# Reading a nanobody interface on a Fur family protein

The starting design is a nanobody modelled against a ferric uptake regulator family protein from Dyadobacter jiangsuensis. Its CDR2 loop meets a target helix, while CDR1 and CDR3 lie mainly over neighbouring strands. Every structure and binding effect described here is computed, not measured.

Target sequence: MIHSDSQSSALECLTAFFTRIQKDPKIGPSHIALYLTIWKETISSGNPGHLAIYSRSLMKGAKINSSSTYSRVLKDLCNGGYICFEPSYFHNQPSRYLLVPP

Starting nanobody: QVQLQESGGGLVQPGGSLRLSCAASGSNFRLVQSGWYRQVPGKERELVATITRDGDTNFADSARGRFTISRGNAKNTVYLQMNNLKPEDTAVYYCWSVLSGSELYYTWGQGTQVTVSS

Modelled complex:
């Protein structure tokens, strides 16, 4: 069972995300899809901290078929302060993602 | 555990400038992403500025063109340069950072008061 404190924090992030994007013209449908995919994977992992996952899994979940689109969308989310992303420093290790709290 | 300490707040007249500093103390970490938010009592906090690991910056509309965000040479300090300050900039300013070590996590500071008044 997922810890209630982790779900409460993740829900706060999601609520704030949808409030903030109403006034952020850079955020379109692909950004929302990627954010929701990262959010869903975060709560599914049961990890109270960051999400460690390969970009291919996020792309599949977000219905993003192009690496260039994925990179642009992710960069926009990071620059907007919605997500923090750290690429893997080592071959065959997943990248790390964190939902930025409101 | 890494701690963030803000400094540089204070009282300034409209049109003045302040430079806020946020120093991260501790070991075995890197700052991945940092930013500043501000809060006026009774209002929701507002994201003011962010700086990513690659040095990309973003600003709220209210801050764009007047504020800059940067990292110090040692990369453990984040600065917010605030120019042409206005009374509506009066708030408590908090820095936050995402830190990378064995874990990737947030922390934030205790806040520093900025007051812009005649």

Numbering runs sequentially along each chain and follows no antibody scheme. In CDR1, V32 and Q33 rest against the target's C84. In CDR2, T50 and N58 hydrogen-bond to the backbone of the target's N79, and D56 forms a salt bridge with its K75. CDR3 stretches from the target's H50 and R96 across L98 to V100 and P101.

Each variant is built on the best design so far, called the template, and compared with it. Replacements are always in the nanobody.

## 1. S100→K and L104→T

Would S100→K with L104→T help or hurt the predicted interaction? Hurt, badly. In the template's CDR3, S100 hydrogen-bonds to the target's E86 and R96, while L104 lies against H50 and R96. The variant finds no reliable placement. Lysine may be too long and too positive beside R96, and threonine covers less surface than leucine, but either could be responsible.

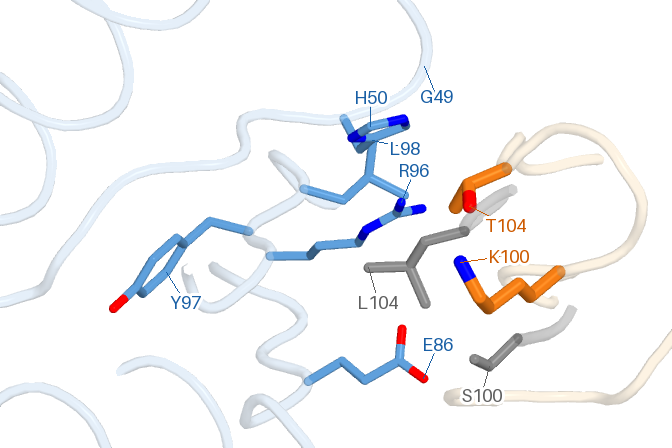
S100→K and L104→T near the target's H50, E86 and R96, with old side chains gray, new ones orange and target residues blue. These views use one predicted model apiece and draw its polar contacts as dashes; the description keeps to bonds found in a majority of the models.

## 2. E103→R

What does E103→R do to the computed strength of the complex? Nothing notable. The CDR3 glutamate only grazes the target's H50 and R96. Arginine settles against H50, but the nanobody's L104 stops doing so, suggesting an even exchange. The template stays.

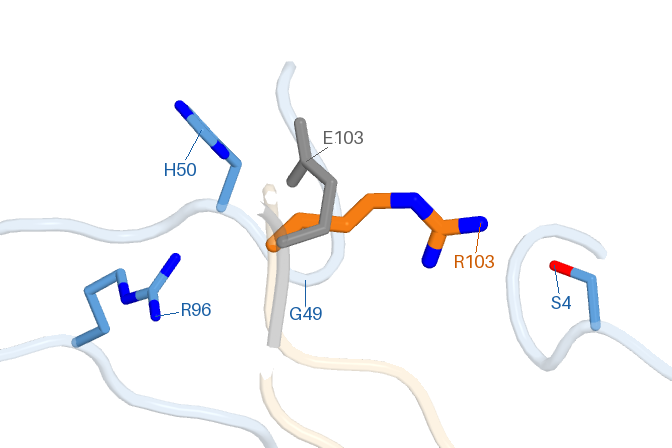
E103→R beside the target's G49, H50 and R96.

## 3. Y106→L

Is the Y106→L variant predicted to bind more tightly or more loosely than the template? Neither. Leucine at this CDR3 position keeps tyrosine's contact with the target's V100 but misses P101. The nanobody's R53 gains a salt bridge to the target's E86, while V32 loses C84 and L104 loses its backbone bond to H50. These shifts seem to cancel, and Y106 remains.

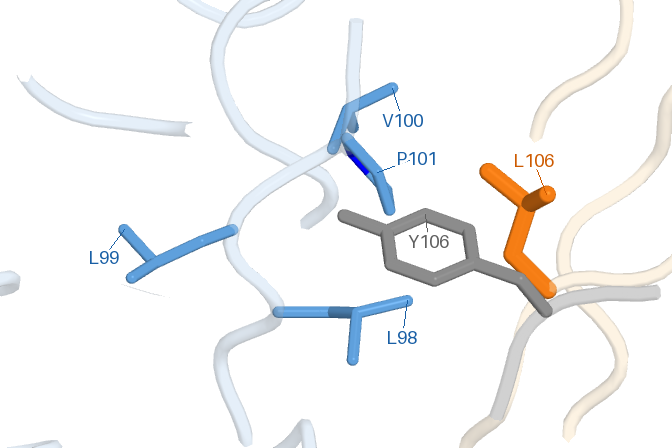
Y106→L near the target's L98, V100 and P101.

## 4. V32→I and G101→S

Would V32→I with G101→S help or hurt in the model? Neither, really. Isoleucine in CDR1 keeps valine's contact with the target's C84, though not with E86. Serine in CDR3 skims the target's R96 just as glycine does. Neither adds a new contact, and neither is kept.

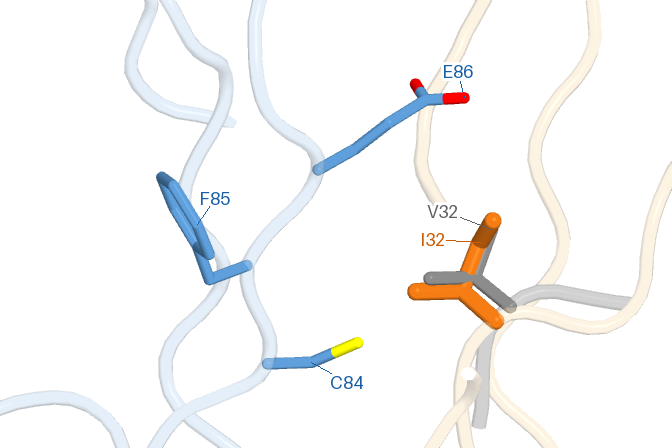
V32→I over the target's C84, F85 and E86.

## 5. V98→I and L104→Y

What do V98→I and L104→Y do to the predicted strength of the complex? They weaken it. In the template's CDR3, V98 fits against the target's C84 and L98, and L104 against H50 and R96. With both enlarged, the nanobody's position becomes uncertain. Crowding at either site is a plausible cause, and the pair is dropped.

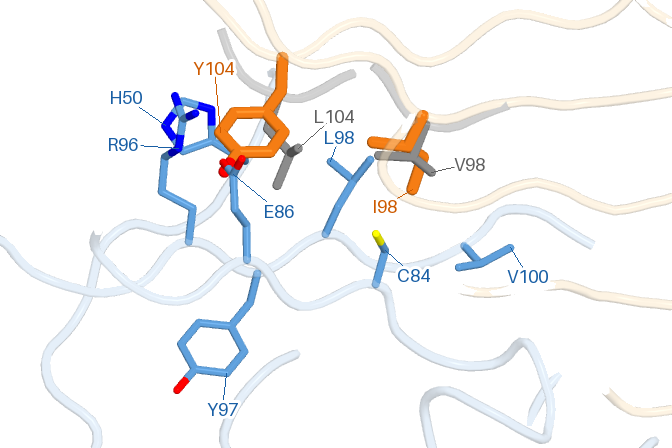
V98→I and L104→Y, laid onto the template's pose, near the target's H50, C84, R96 and L98.

## 6. Q33→M

Is Q33→M expected to make a tighter or a looser binder? Neither; it matches the template. Methionine in CDR1 still touches the target's C84 but cannot make glutamine's hydrogen bond to the C78 backbone. The nanobody's Y106 also loses the target's V100. The contacts do not explain why these losses cost so little. Q33 stays.

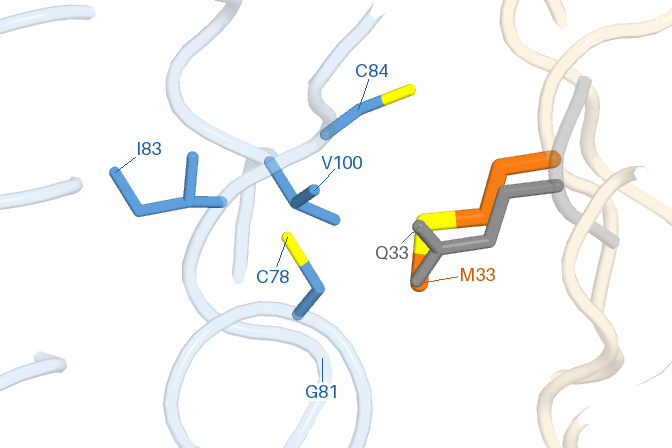
Q33→M near the target's C78, C84 and V100.

## 7. E103→Q and Y105→D

Would E103→Q with Y105→D help or hurt the modelled interaction? Neither. Glutamine leans on the target's H50 and hydrogen-bonds to it, while the nanobody's L104 gives up its backbone bond to that residue. Aspartate, like the tyrosine before it, hardly reaches the target's L98. One CDR3 bond apparently substitutes for another, and the template stands.

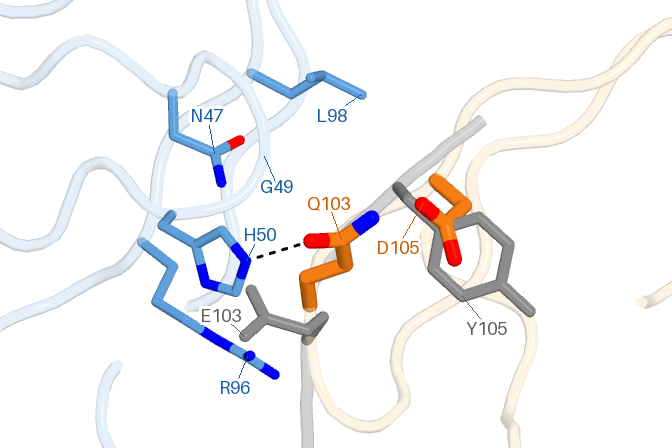
E103→Q and Y105→D near the target's H50, R96 and L98.

## 8. L99→Y and E103→R

What do L99→Y and E103→R do to the computed strength of the complex? They strengthen it, and this variant becomes the template. R103 rests on the target's H50 and reaches the P48 backbone with a hydrogen bond. The nanobody's L104 leaves H50 and gains contact with E86.

Position 99 has no lasting target contact as either residue. Yet E103→R alone is neutral in variant 2, so the tyrosine appears to matter, perhaps by shaping CDR3.

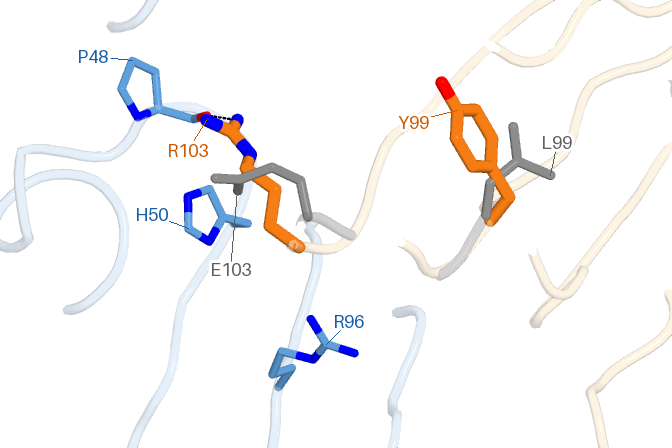
L99→Y and E103→R, with the target's P48, H50 and R96.

## 9. V32→I

Against the new template, is V32→I predicted to bind more tightly or more loosely? About equally. Valine here touches only the target's C84, and the larger isoleucine extends to E86. The nanobody's R103 also picks up the target's G49. This added surface is evidently not enough, so V32 stays.

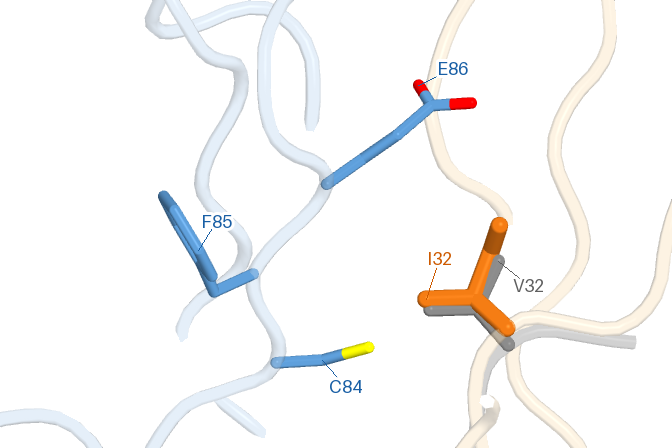
V32→I alongside the target's C84, F85 and E86.

## 10. T50→S and N58→K

Would T50→S with N58→K help or hurt predicted binding? Hurt, by a wide margin. Both CDR2 residues meet the target's N79 in the template, T50 through a backbone hydrogen bond. The variant has no dependable pose and is discarded. Losing threonine's methyl group or forcing a long, charged lysine against the helix end could each unsettle the fit.

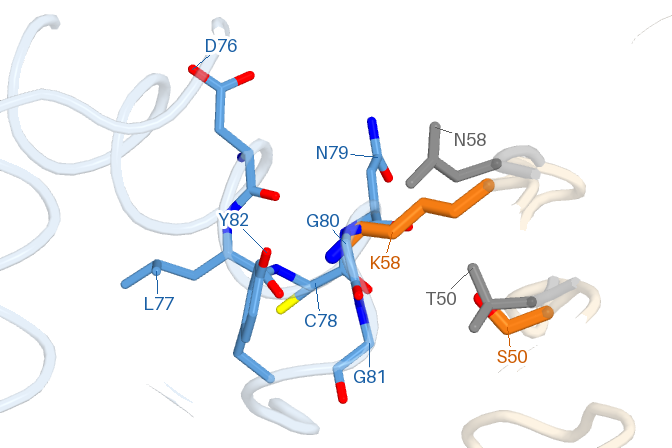
T50→S and N58→K, laid onto the template's pose, near the target's C78, N79 and G80.

## 11. V32→I and Y106→D

What do V32→I and Y106→D do to the modelled strength of the complex? They strengthen it, and both are carried forward. I32 again spans the target's C84 and E86. D106 touches the target's L98 instead of P101, which the nanobody's framework Y37 now contacts. N58 gains a hydrogen bond to the target's G80 backbone, while Q33 and T50 lose theirs to C78 and N79.

Since V32→I alone is neutral in variant 9, the gain seems to need D106. Its smaller size may let the nanobody reseat, although leucine there brings no gain in an earlier template.

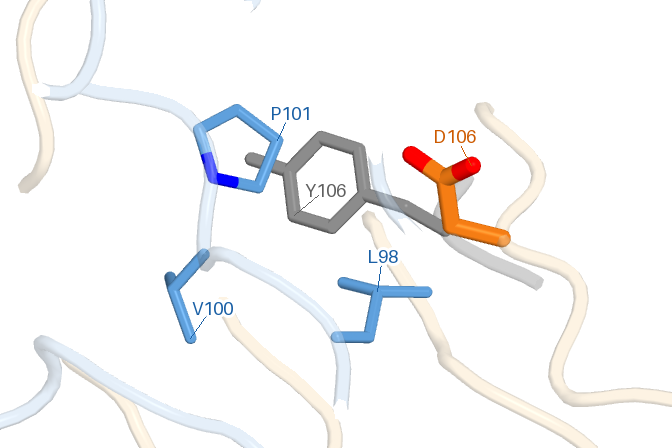
Y106→D near the target's L98, V100 and P101.

## 12. T52→D and R53→K

Is the variant with T52→D and R53→K expected to be tighter or looser? Much looser, so the template holds. T52 brushes the target's C78 and N79, whereas aspartate makes no stable contact. R53 has no steady partner in this template, and lysine only grazes the target's Y89. Nearby, D56 loses the target's N79 and N58 loses G80, suggesting that the pair disturbs how CDR2 sits.

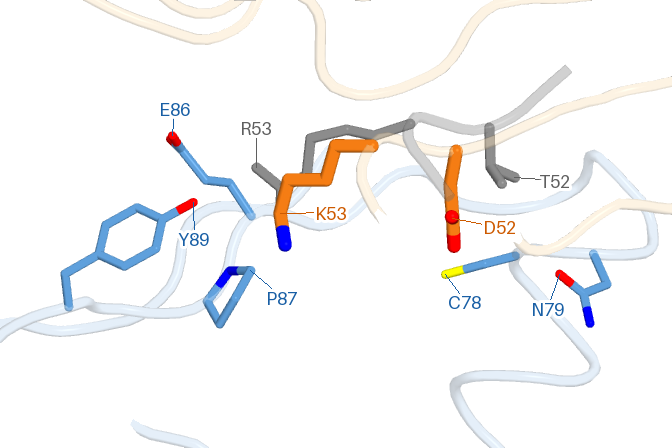
T52→D and R53→K near the target's C78, N79 and Y89.

## 13. T52→S

Would T52→S alone help or hurt the predicted interaction? Hurt. Serine loses threonine's light touch on the target's C78 and N79, and the distant nanobody residue S100 loses its hydrogen bond to R96. Serine and aspartate both lack threonine's branched shape, which may brace CDR2. T52 is retained.

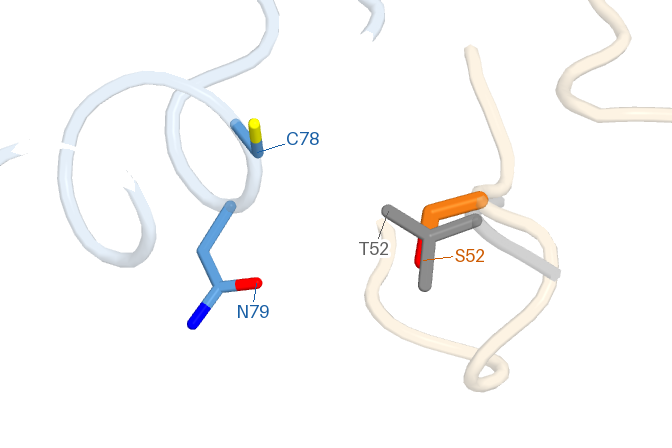
T52→S beside the target's C78 and N79.

## 14. Q33→L and S100→T

What do Q33→L and S100→T do to the computed strength of the complex? They weaken it and are set aside. Leucine keeps the contact with the target's C84. Threonine keeps serine's hydrogen bond to the target's R96 but loses E86.

Elsewhere, the nanobody's W96 gains the target's L98, but D56, N58 and S102 lose their links to N79, G80 and R96. The nanobody's E44 also nears the like-charged target E12. The whole interface seems to shift, and neither replacement can be singled out.

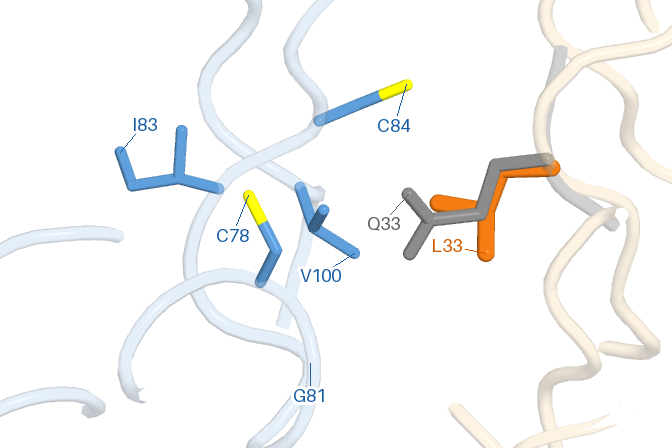
Q33→L near the target's C78, C84 and V100.

## 15. I32→Y and D56→N

With I32→Y and D56→N, is predicted binding tighter or looser? Far looser, with no trustworthy pose, so the template is unchanged. Tyrosine may be too bulky for isoleucine's place against the target's C84 and E86. Neutral asparagine cannot keep D56's salt bridge to the target's K75.

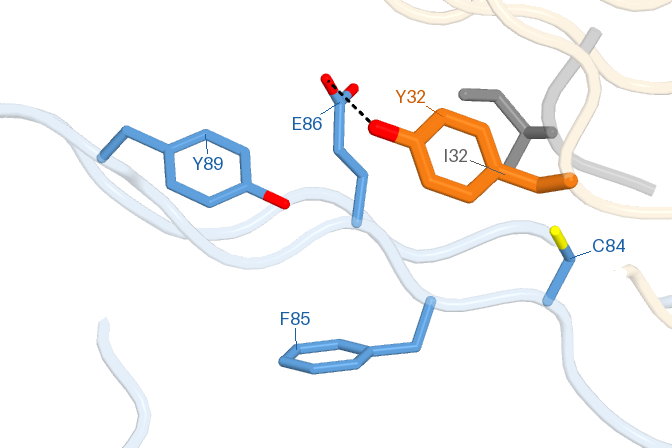
I32→Y near the target's C84, E86 and Y89.

## 16. D56→N and R103→S

Would D56→N with R103→S help or hurt in the model? Hurt, and both are dropped. N56 hydrogen-bonds to the target's N79, but the K75 salt bridge is gone. S103 trades contact with the target's H50 for a hydrogen bond to R96, while the nanobody's S100, G101 and S102 all lose theirs to R96. Its E44 again approaches the target's E12.

Both variants carrying N56 fare poorly, which hints that the charge matters, though neither isolates it.

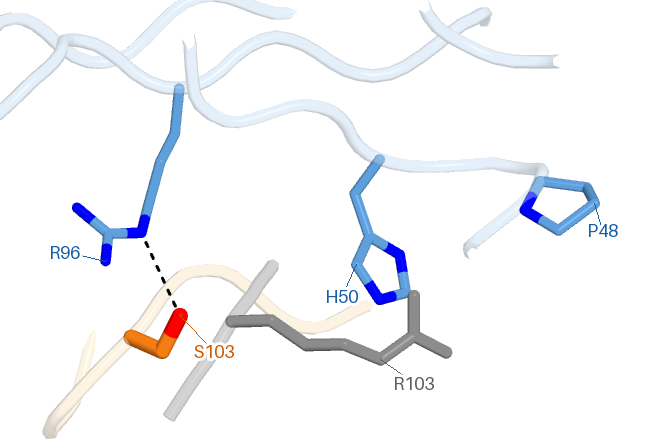
R103→S near the target's P48, H50 and R96.

## 17. I32→N and N58→Y

What do I32→N and N58→Y do to the predicted strength of the complex? Very little. N32 keeps the target's C84 and exchanges E86 for a hydrogen bond to the F85 backbone. Y58 lies against the target's G80 without asparagine's hydrogen bond. The nanobody's Q33 gains a bond to the target's I83 backbone, while S100 loses its bond to R96. The trades appear balanced, and the template stays.

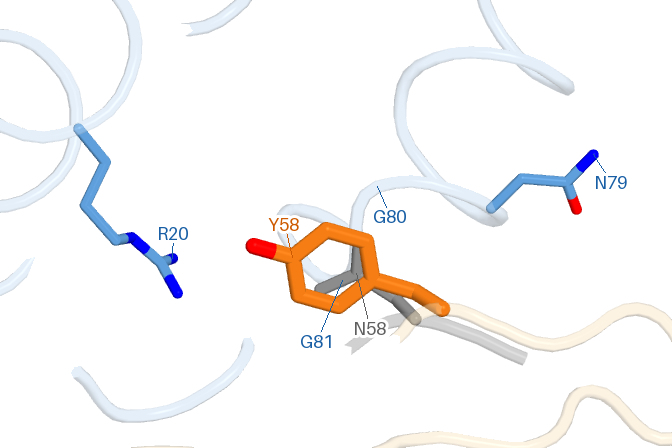
N58→Y near the target's R20, N79 and G80.

## 18. Q33→M

In this template, is Q33→M predicted to give a tighter or a looser binder? Tighter, and it is kept. Methionine holds the target's C84 and now reaches V100 too. The nanobody's framework D61 gains a salt bridge to the target's K23.

Why is the same replacement neutral in variant 6? There it costs a hydrogen bond to the target's C78 and does not gain V100. Here that bond is already gone, so the flexible, nonpolar side chain probably adds contact at little cost.

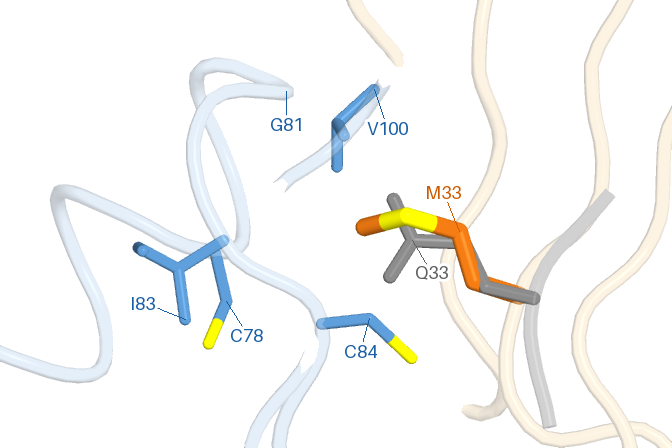
Q33→M among the target's C78, C84 and V100.

## What this target wants from a binder

The best design carries V32→I, Q33→M, L99→Y, E103→R and Y106→D. It is predicted to bind far better than the starting nanobody, and its interface is modelled with confidence.

Final nanobody: QVQLQESGGGLVQPGGSLRLSCAASGSNFRLIMSGWYRQVPGKERELVATITRDGDTNFADSARGRFTISRGNAKNTVYLQMNNLKPEDTAVYYCWSVYSGSRLYDTWGQGTQVTVSS

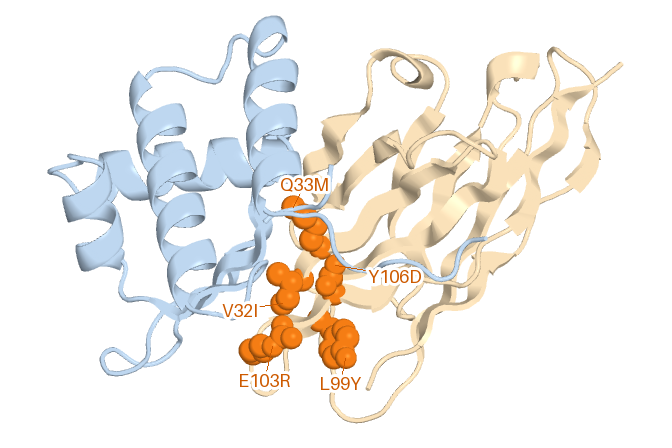
The whole final complex, with the target pale blue, the nanobody pale orange and side chains that differ from the start as orange spheres.

The predictions favor moderately sized nonpolar side chains over the target's C84, L98 and V100, supplied by the nanobody's I32, M33 and V98. Its W96, Y37 and W108 add aromatic contact around the target's P101, with the small D106 alongside at L98.

At the target's E86 and R96, they favor a small hydrogen-bonding S100, backed by L104 and by backbone bonds from G101 and S102 to R96. R103 covers the target's H50 and gives a predicted gain when paired with Y99.

Along the helices, they favor acidic partners for the target's lysines: D54 and D56 for K75, and D61 for K23. Threonine is preferred at nanobody position 52, and N58 supplies a hydrogen bond to the target's G80 backbone.

The clearest thing to avoid is trimming T52 to serine. Predicted binding also falls in variants that enlarge S100 or V98, replace L104, neutralize D56, put tyrosine at 32, or combine serine at 50 with lysine at 58. Those replacements all come in pairs, so each individual warning remains tentative.